Edits to a minibinder against ArsC

The target was the protein ArsC from the DPANN group, possibly a single domain of it.

Target sequence: MNILFVCKYNRFRSRVAEAYFNQINTKKNIKAFSRGVIRGDYPLNRTEVAISKKCGLDISGKPKGLEIELLKKIDLIVIVADNVPKEVFYTTFKGRIIHWRIRDIEHGDGKDLIERKVKRIMAKVRKLLKILDKESFIRKIQFQKKKAREDHLNRRK

Starting binder sequence: MKERERERDEKMLNRFFAAAWEFLERGDFKKAEEVRKRFKKRARDEEVLKFGELVFNALIKFYSQ

This is the structural model for those sequences.
């Protein structure tokens, strides 16, 4: 099972979610990735990196944009952003979408606000992992993707 | 060669998404549509073109509500 965490730029929100998921996930059959709808290809904000590291997370590295071949392998998209509408994925992705409406860091936001957002994302990841402990939920996601693919193929006939 | 074309078009799409989305956030639908048309004219990988058009249309529709 493959999970994609998405925000607008892949510079903070989705990277925090991926990093924490990979840190605490114990299920070998579940893999997580992160992307931005746009590749935010400029230096990461040093304060965001430092605060994430204070919370035990390494979010360093180059931002990545959406990749068509990766999307084909994804079972679950988790949007970690208030400024990425689910509609972006309605016609491009047939799996399940979860939406965490988390506002991006803005110019002038203090360290305390950044830390609270990191911890809020971490809490949502913990709740997601509890839900993923239920085999019925995993099977439901995989069934929805399989059914959507079958319905798509039948319409081509 | 197709993988180089795919990678080239995906990089181009990324830049065009950034420009069009900024225009849409400012309410400049005319310029966002110009960006979409320019992408459509230049993209060569059929799958990247199709993906890009679907995302552009979804964004434009979302901001025009």

All structures, and all verdicts on whether an edit helped, hurt or preserved binding, were computed rather than measured.

With N14->W + F17->V + E47->D + L59->V, the first candidate was predicted to grip the target far more loosely than the starting design. In the starting binder's first helix, N14 lay against target I38 and R39 and hydrogen-bonded to the R39 backbone, while F17 grazed target V37 and I38. In the third helix, E47 formed a salt bridge with target K72, and L59 rested on target P85 and V88. The edited binder could not be placed reliably on the target, and no single edit could be blamed. The starting design was retained.

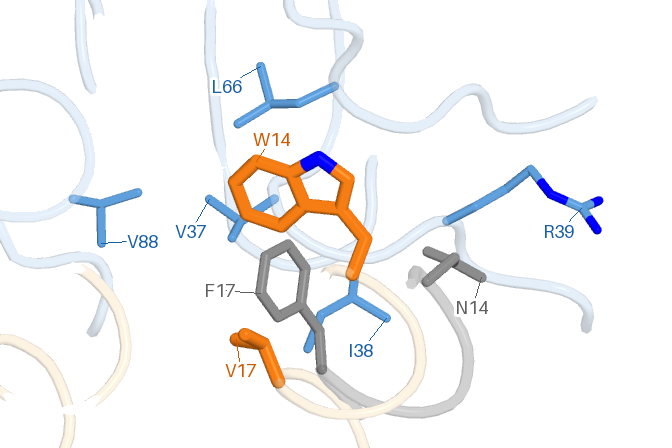
N14->W + F17->V near target V37, I38 and R39, with old side chains in gray, new ones in orange and target residues in blue. Here and below, any dashes link polar atoms that lie close in one sampled model; the text follows the consensus of the predictions, so the two can differ.

The model indicated that L13->A strengthened the interface. Neither leucine nor alanine at this first-helix position touched the target consistently. Elsewhere, binder F62 gained contact with target N83, while binder L59 lost contact with target V88. These shifts did not clearly explain the gain, which may have come from how the binder's own helices settled. This candidate became the best design so far.

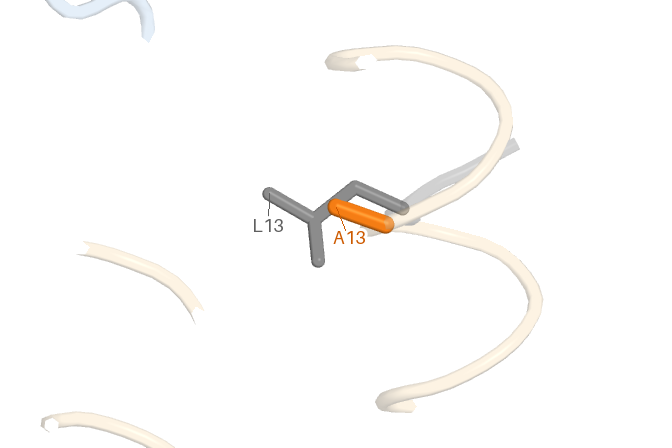
L13->A, with no target residue close enough to be drawn.

When the binder took on E10->D, its predicted engagement with the target was severely impaired. E10, in the first helix, had hydrogen-bonded to the backbone of target I68, whereas D10 made no lasting contact. Binder F62 also lost its contact with target N83. Aspartate keeps the negative charge but is shorter by a methylene group, so reach probably mattered here. The edit was discarded.

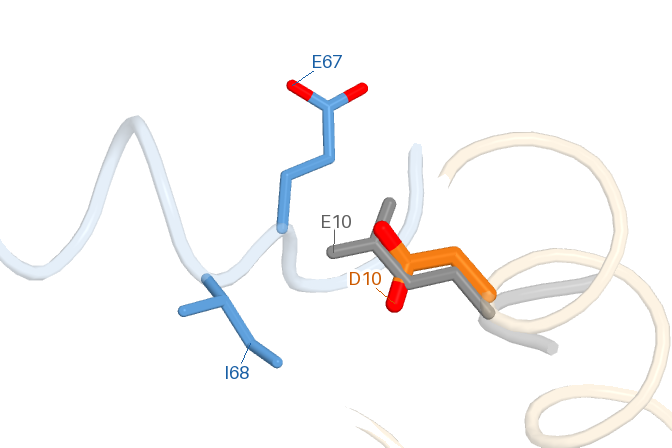
E10->D beside target E67 and I68.

For F51->L, predicted binding went down. F51, in the third helix, sat against target L66, L71 and T92. Leucine kept L66 and T92 but touched I68 in place of L71. The smaller side chain may have filled this largely nonpolar patch less well in this particular binder, although the exchange of contacts gave no firm explanation. F51 was retained.

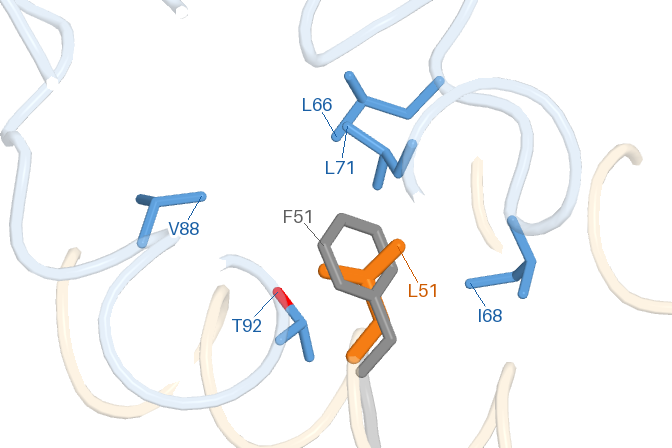
F51->L among target L66, I68, L71 and T92.

Bearing F62->Y, the binder was predicted to bind much less strongly. F62, near the end of the third helix, lay against target N83 and P85, and tyrosine kept only P85. Its added hydroxyl made no hydrogen bond to the target in this pose, and may have been costly to accommodate without a partner. The edit was not carried forward.

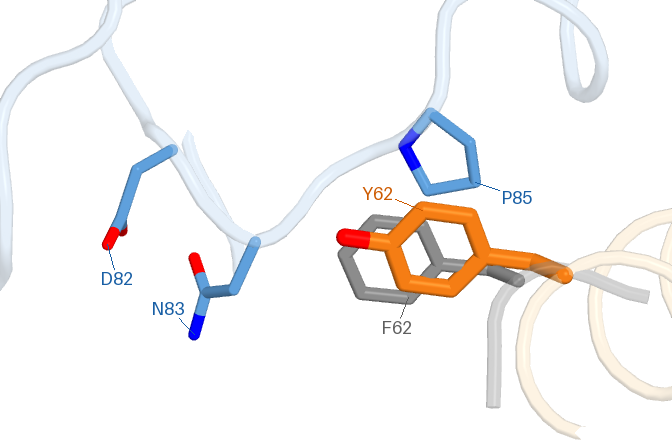
F62->Y beside target D82, N83 and P85.

Once W21->Y was made, the binder was expected to grip more tightly than the best design so far. W21, in the first helix, had contacted target K8, V37, I38 and V84. Tyrosine gave up V84, kept the others and added a hydrogen bond to the backbone of target N83. Binder F17 also settled against target V37. The site appeared to suit an aromatic ring that could cover the nonpolar side chains while extending a hydroxyl to the backbone. This candidate, carrying L13->A + W21->Y, became the best design so far.

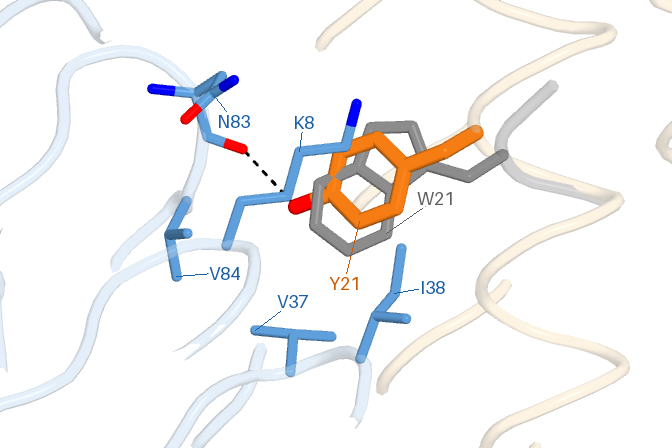
W21->Y among target K8, V37, I38, N83 and V84.

According to the model, E47->N weakened the interface. Binder E47 had rested on target I68 and formed a salt bridge with target K72, despite lying near the like-charged target E69. The shorter, neutral asparagine only brushed I68, and binder F17 lost its contact with target V37. Relief from repulsion by E69 apparently did not make up for the lost packing and charge pairing, though their separate shares were unclear. E47 was retained.

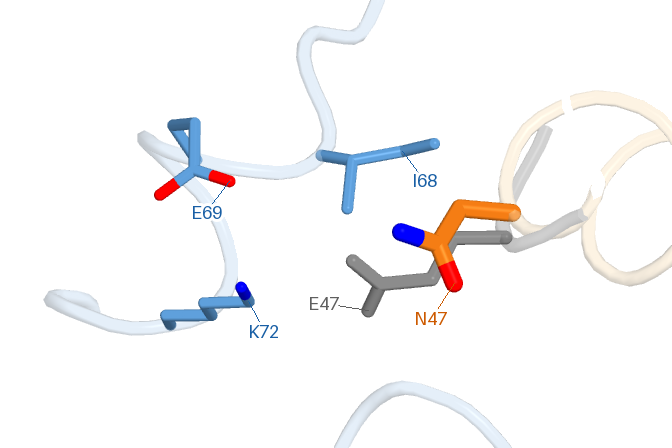
E47->N near target I68, E69 and K72.

With E10->L + F23->Y + R36->Y + K50->E, engagement with the target was predicted to be heavily impaired. Of the edited positions, only E10 had been in steady contact, lying against target E67 and hydrogen-bonding to the I68 backbone. Leucine, whose side chain cannot form hydrogen bonds, kept neither interaction. Binder E47 and V48 also came away from target I68. The result agreed with E10->D in suggesting a need for glutamate, but the accompanying edits could also have contributed. None was kept.

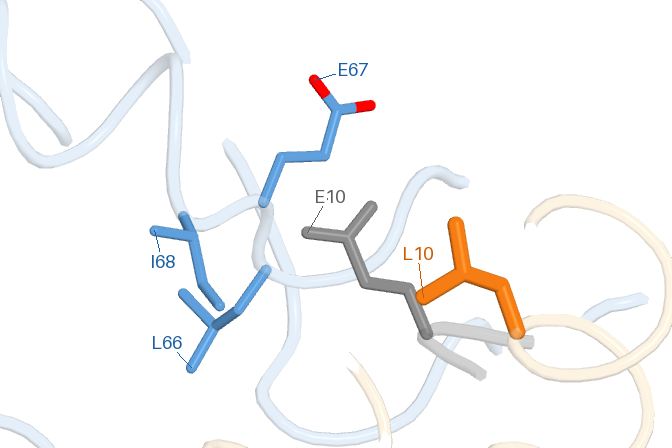
E10->L near target L66, E67 and I68.

For I60->V, predicted binding stayed about level. Neither residue at this third-helix position made steady contact with the target, which probably explained why removing a methyl group mattered little. The best design so far kept I60.

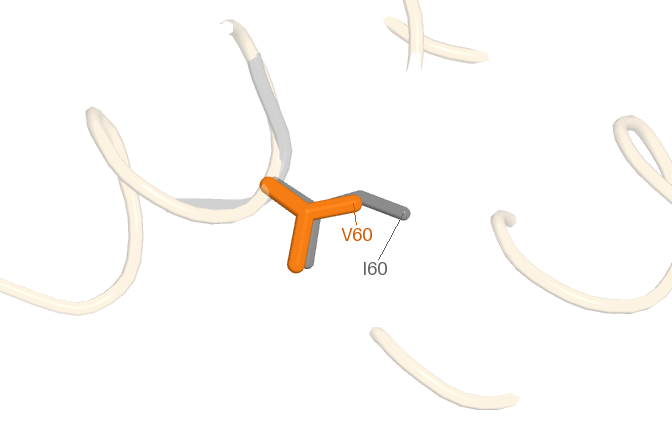
I60->V, with no target residue near enough to be shown.

A binder bearing V48->L was computed to bind less strongly. Both valine and leucine at this third-helix position touched target I68, so the larger side chain found no new partner. Binder N14 gained packing against target R39 and binder F51 against I68, while binder F17 lost target V37. The extra bulk may have nudged the binder's seating, but the contacts left the cause uncertain. V48 was retained.

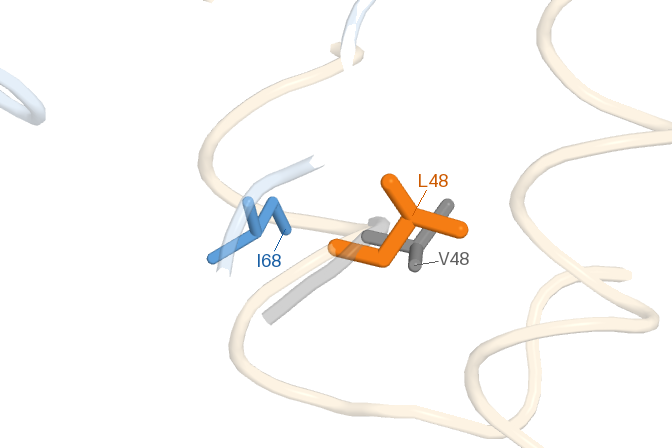
V48->L beside target I68.

When F51->L was made again, now alongside Y21, the binder was predicted to grip about as tightly as the best design so far. Leucine kept the phenylalanine's contacts with target L66 and L71 and traded T92 for I68. Binder L54 picked up target T92, perhaps compensating, while binder V48 lost target I68. Set against the earlier decline, this suggested that the cost of leucine depended on the surrounding residues. The edit was not adopted.

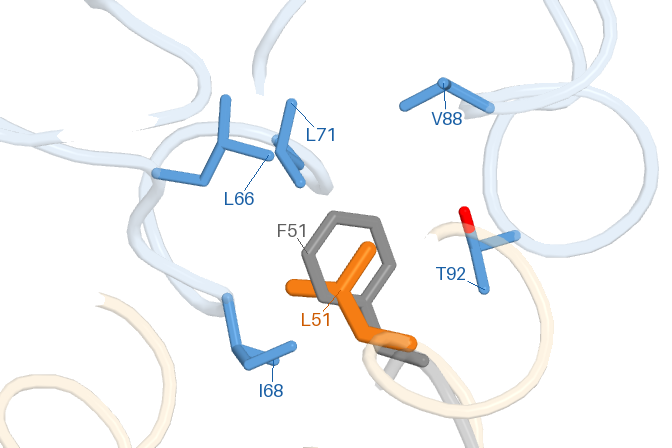
F51->L with target L66, I68, L71, V88 and T92.

In the model, F51->L + L54->A + V55->T + F62->Y strengthened the interface. All of these edits lay along the binder's third helix. L51 contacted target L66 and I68, giving up L71 and T92, and A54 kept the contact that leucine had made with target T91. T55 rested on target V88, which valine had only grazed. Y62 kept target N83 and P85, and added both packing against D82 and a hydrogen bond to its backbone. Elsewhere, binder A58 gained contact with target P85, the backbone of binder K50 hydrogen-bonded to target T91, and binder R6 met target I68. Binder E47 lost its salt bridge with target K72, so that pairing was evidently dispensable in this setting.

Taken singly, F62->Y had been strongly unfavorable in the predictions and F51->L neutral at best. One possible reading was that smaller side chains at 51 and 54 let the helix reseat, giving the tyrosine hydroxyl the partner it had lacked. No edit could be credited individually. The whole set was carried forward as the best design so far.

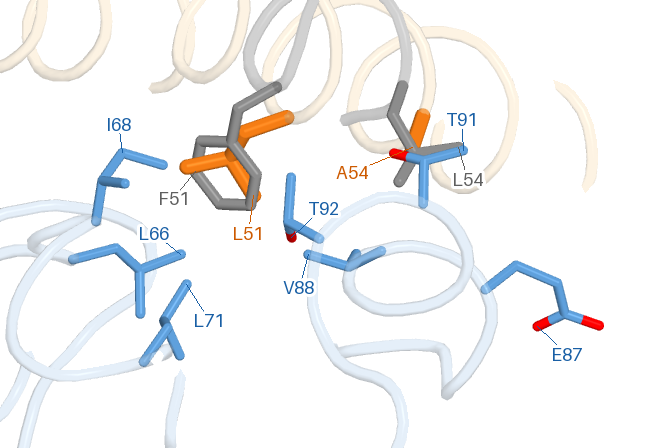
F51->L + L54->A near target L66, I68, L71, T91 and T92.

When the binder took on the reversal T55->V, its predicted engagement was essentially preserved. Threonine and valine are similar in size and branching, and both lay against target V88. Binder E47 regained its salt bridge with target K72 and binder L51 touched target T92, while binder A58 lost target P85. The threonine hydroxyl therefore seemed unnecessary for the preceding gain. T55 stayed in place.

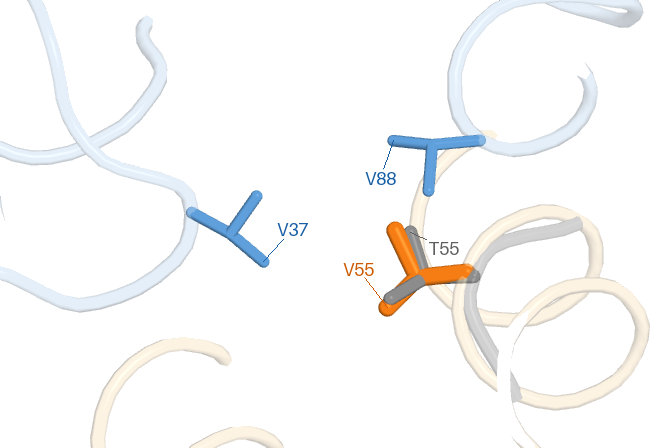
T55->V near target V37 and V88.

For R6->W + F17->Y + L51->I + A54->L, predicted binding fell sharply. The binder shifted on the target. R6, in the first helix, had touched target I68 and formed a salt bridge with target E69, whereas the uncharged tryptophan made no lasting contact. Position 17 moved from target V37 to I38 and position 54 from target T91 to T92, while I51 kept target L66 and I68. Binder E10 lost its hold on target E67 and the I68 backbone, and binder N14 lost its packing against target I38. New hydrogen bonds, from binder E22 to target Y9 and from binder E47 to the I68 backbone, apparently did not compensate. Loosening of the first helix was a plausible cause, but it could not be traced to one edit. The set was discarded.

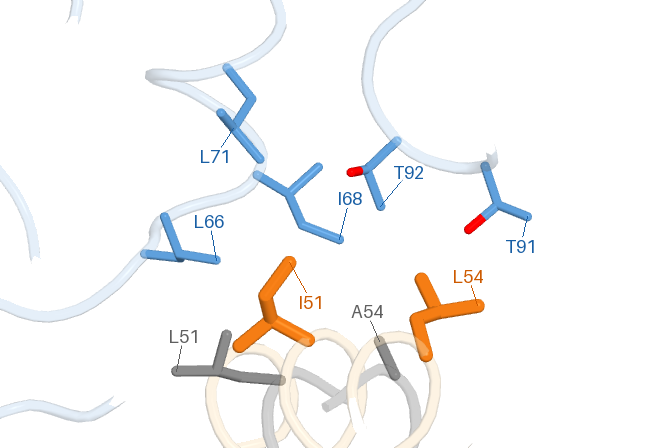
L51->I + A54->L near target L66, I68, T91 and T92, with the old binder laid onto the new pose.

Bearing A58->M, the binder was expected to bind far less strongly. A58, in the third helix, fitted against target P85, E87 and V88. Methionine lost P85 despite its greater length, and binder E10 lost contact with target E67. The hydrogen bond from the backbone of binder K50 to target T91 gave way to one involving the T91 backbone. The helix probably lay too close to the target here to admit a long side chain. A58 was retained.

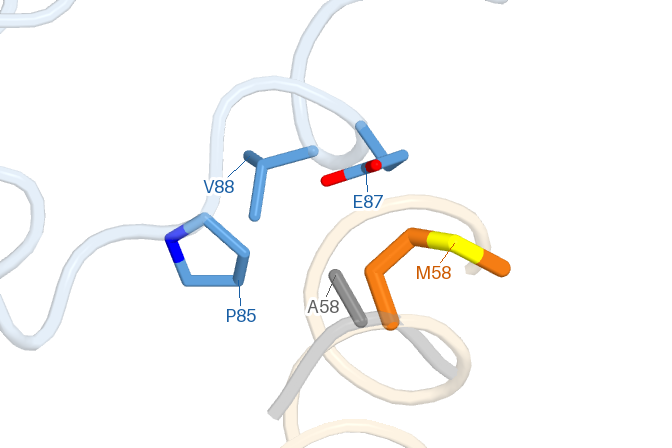
A58->M against target P85, E87 and V88.

Once F17->A was made, the predicted grip remained about as tight as that of the best design so far. Binder F17 had rested on target V37, and alanine only skimmed V37 and I38. Binder E47 regained its salt bridge with target K72, and binder L51 gained target T92. The ring either contributed little or was compensated by these changes. The edit was not adopted.

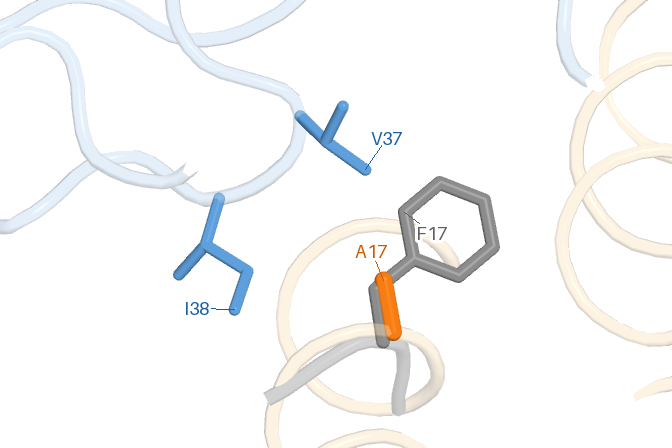
F17->A beside target V37 and I38.

The best design overall carried L13->A + W21->Y + F51->L + L54->A + V55->T + F62->Y. It was predicted to bind far better than the starting design, and its interface was modelled with confidence.

Final binder sequence: MKERERERDEKMANRFFAAAYEFLERGDFKKAEEVRKRFKKRARDEEVLKLGEATFNALIKYYSQ

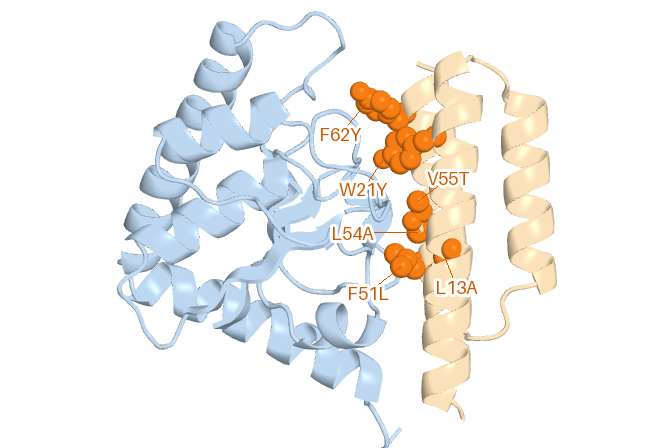
The whole final complex, with the target in pale blue, the binder in pale orange and the side chains that differ from the start as orange spheres.

Overall, the predictions favored a binder that met this target with its first and third helices, combining nonpolar packing with hydrogen bonds to the target's loop backbone. In the first helix, they favored glutamate at 10 to reach the backbone of target I68, and tyrosine at 21 to cover target K8, V37 and I38 while bonding to the N83 backbone. Alanine was preferred to leucine at 13, away from the contact surface. Binder R6 paired with target E69, N14 bonded to the target R39 backbone, A18 touched target I38 and E25 paired with target K8, although none of these was tested alone.

In the third helix, the predictions favored glutamate at 47 and valine at 48 near target I68, a nonpolar residue at 51 against target L66, threonine or valine at 55 against target V88, and alanine at 58 against target P85, E87 and V88. Tyrosine at 62, bonding to the target D82 backbone, was favored only in a combination that included leucine at 51 and alanine at 54. Positions 17 and 60 tolerated smaller side chains. The predictions argued against shortening E10, replacing E47 with asparagine, adding bulk at 48 or 58, and introducing Y62 on its own.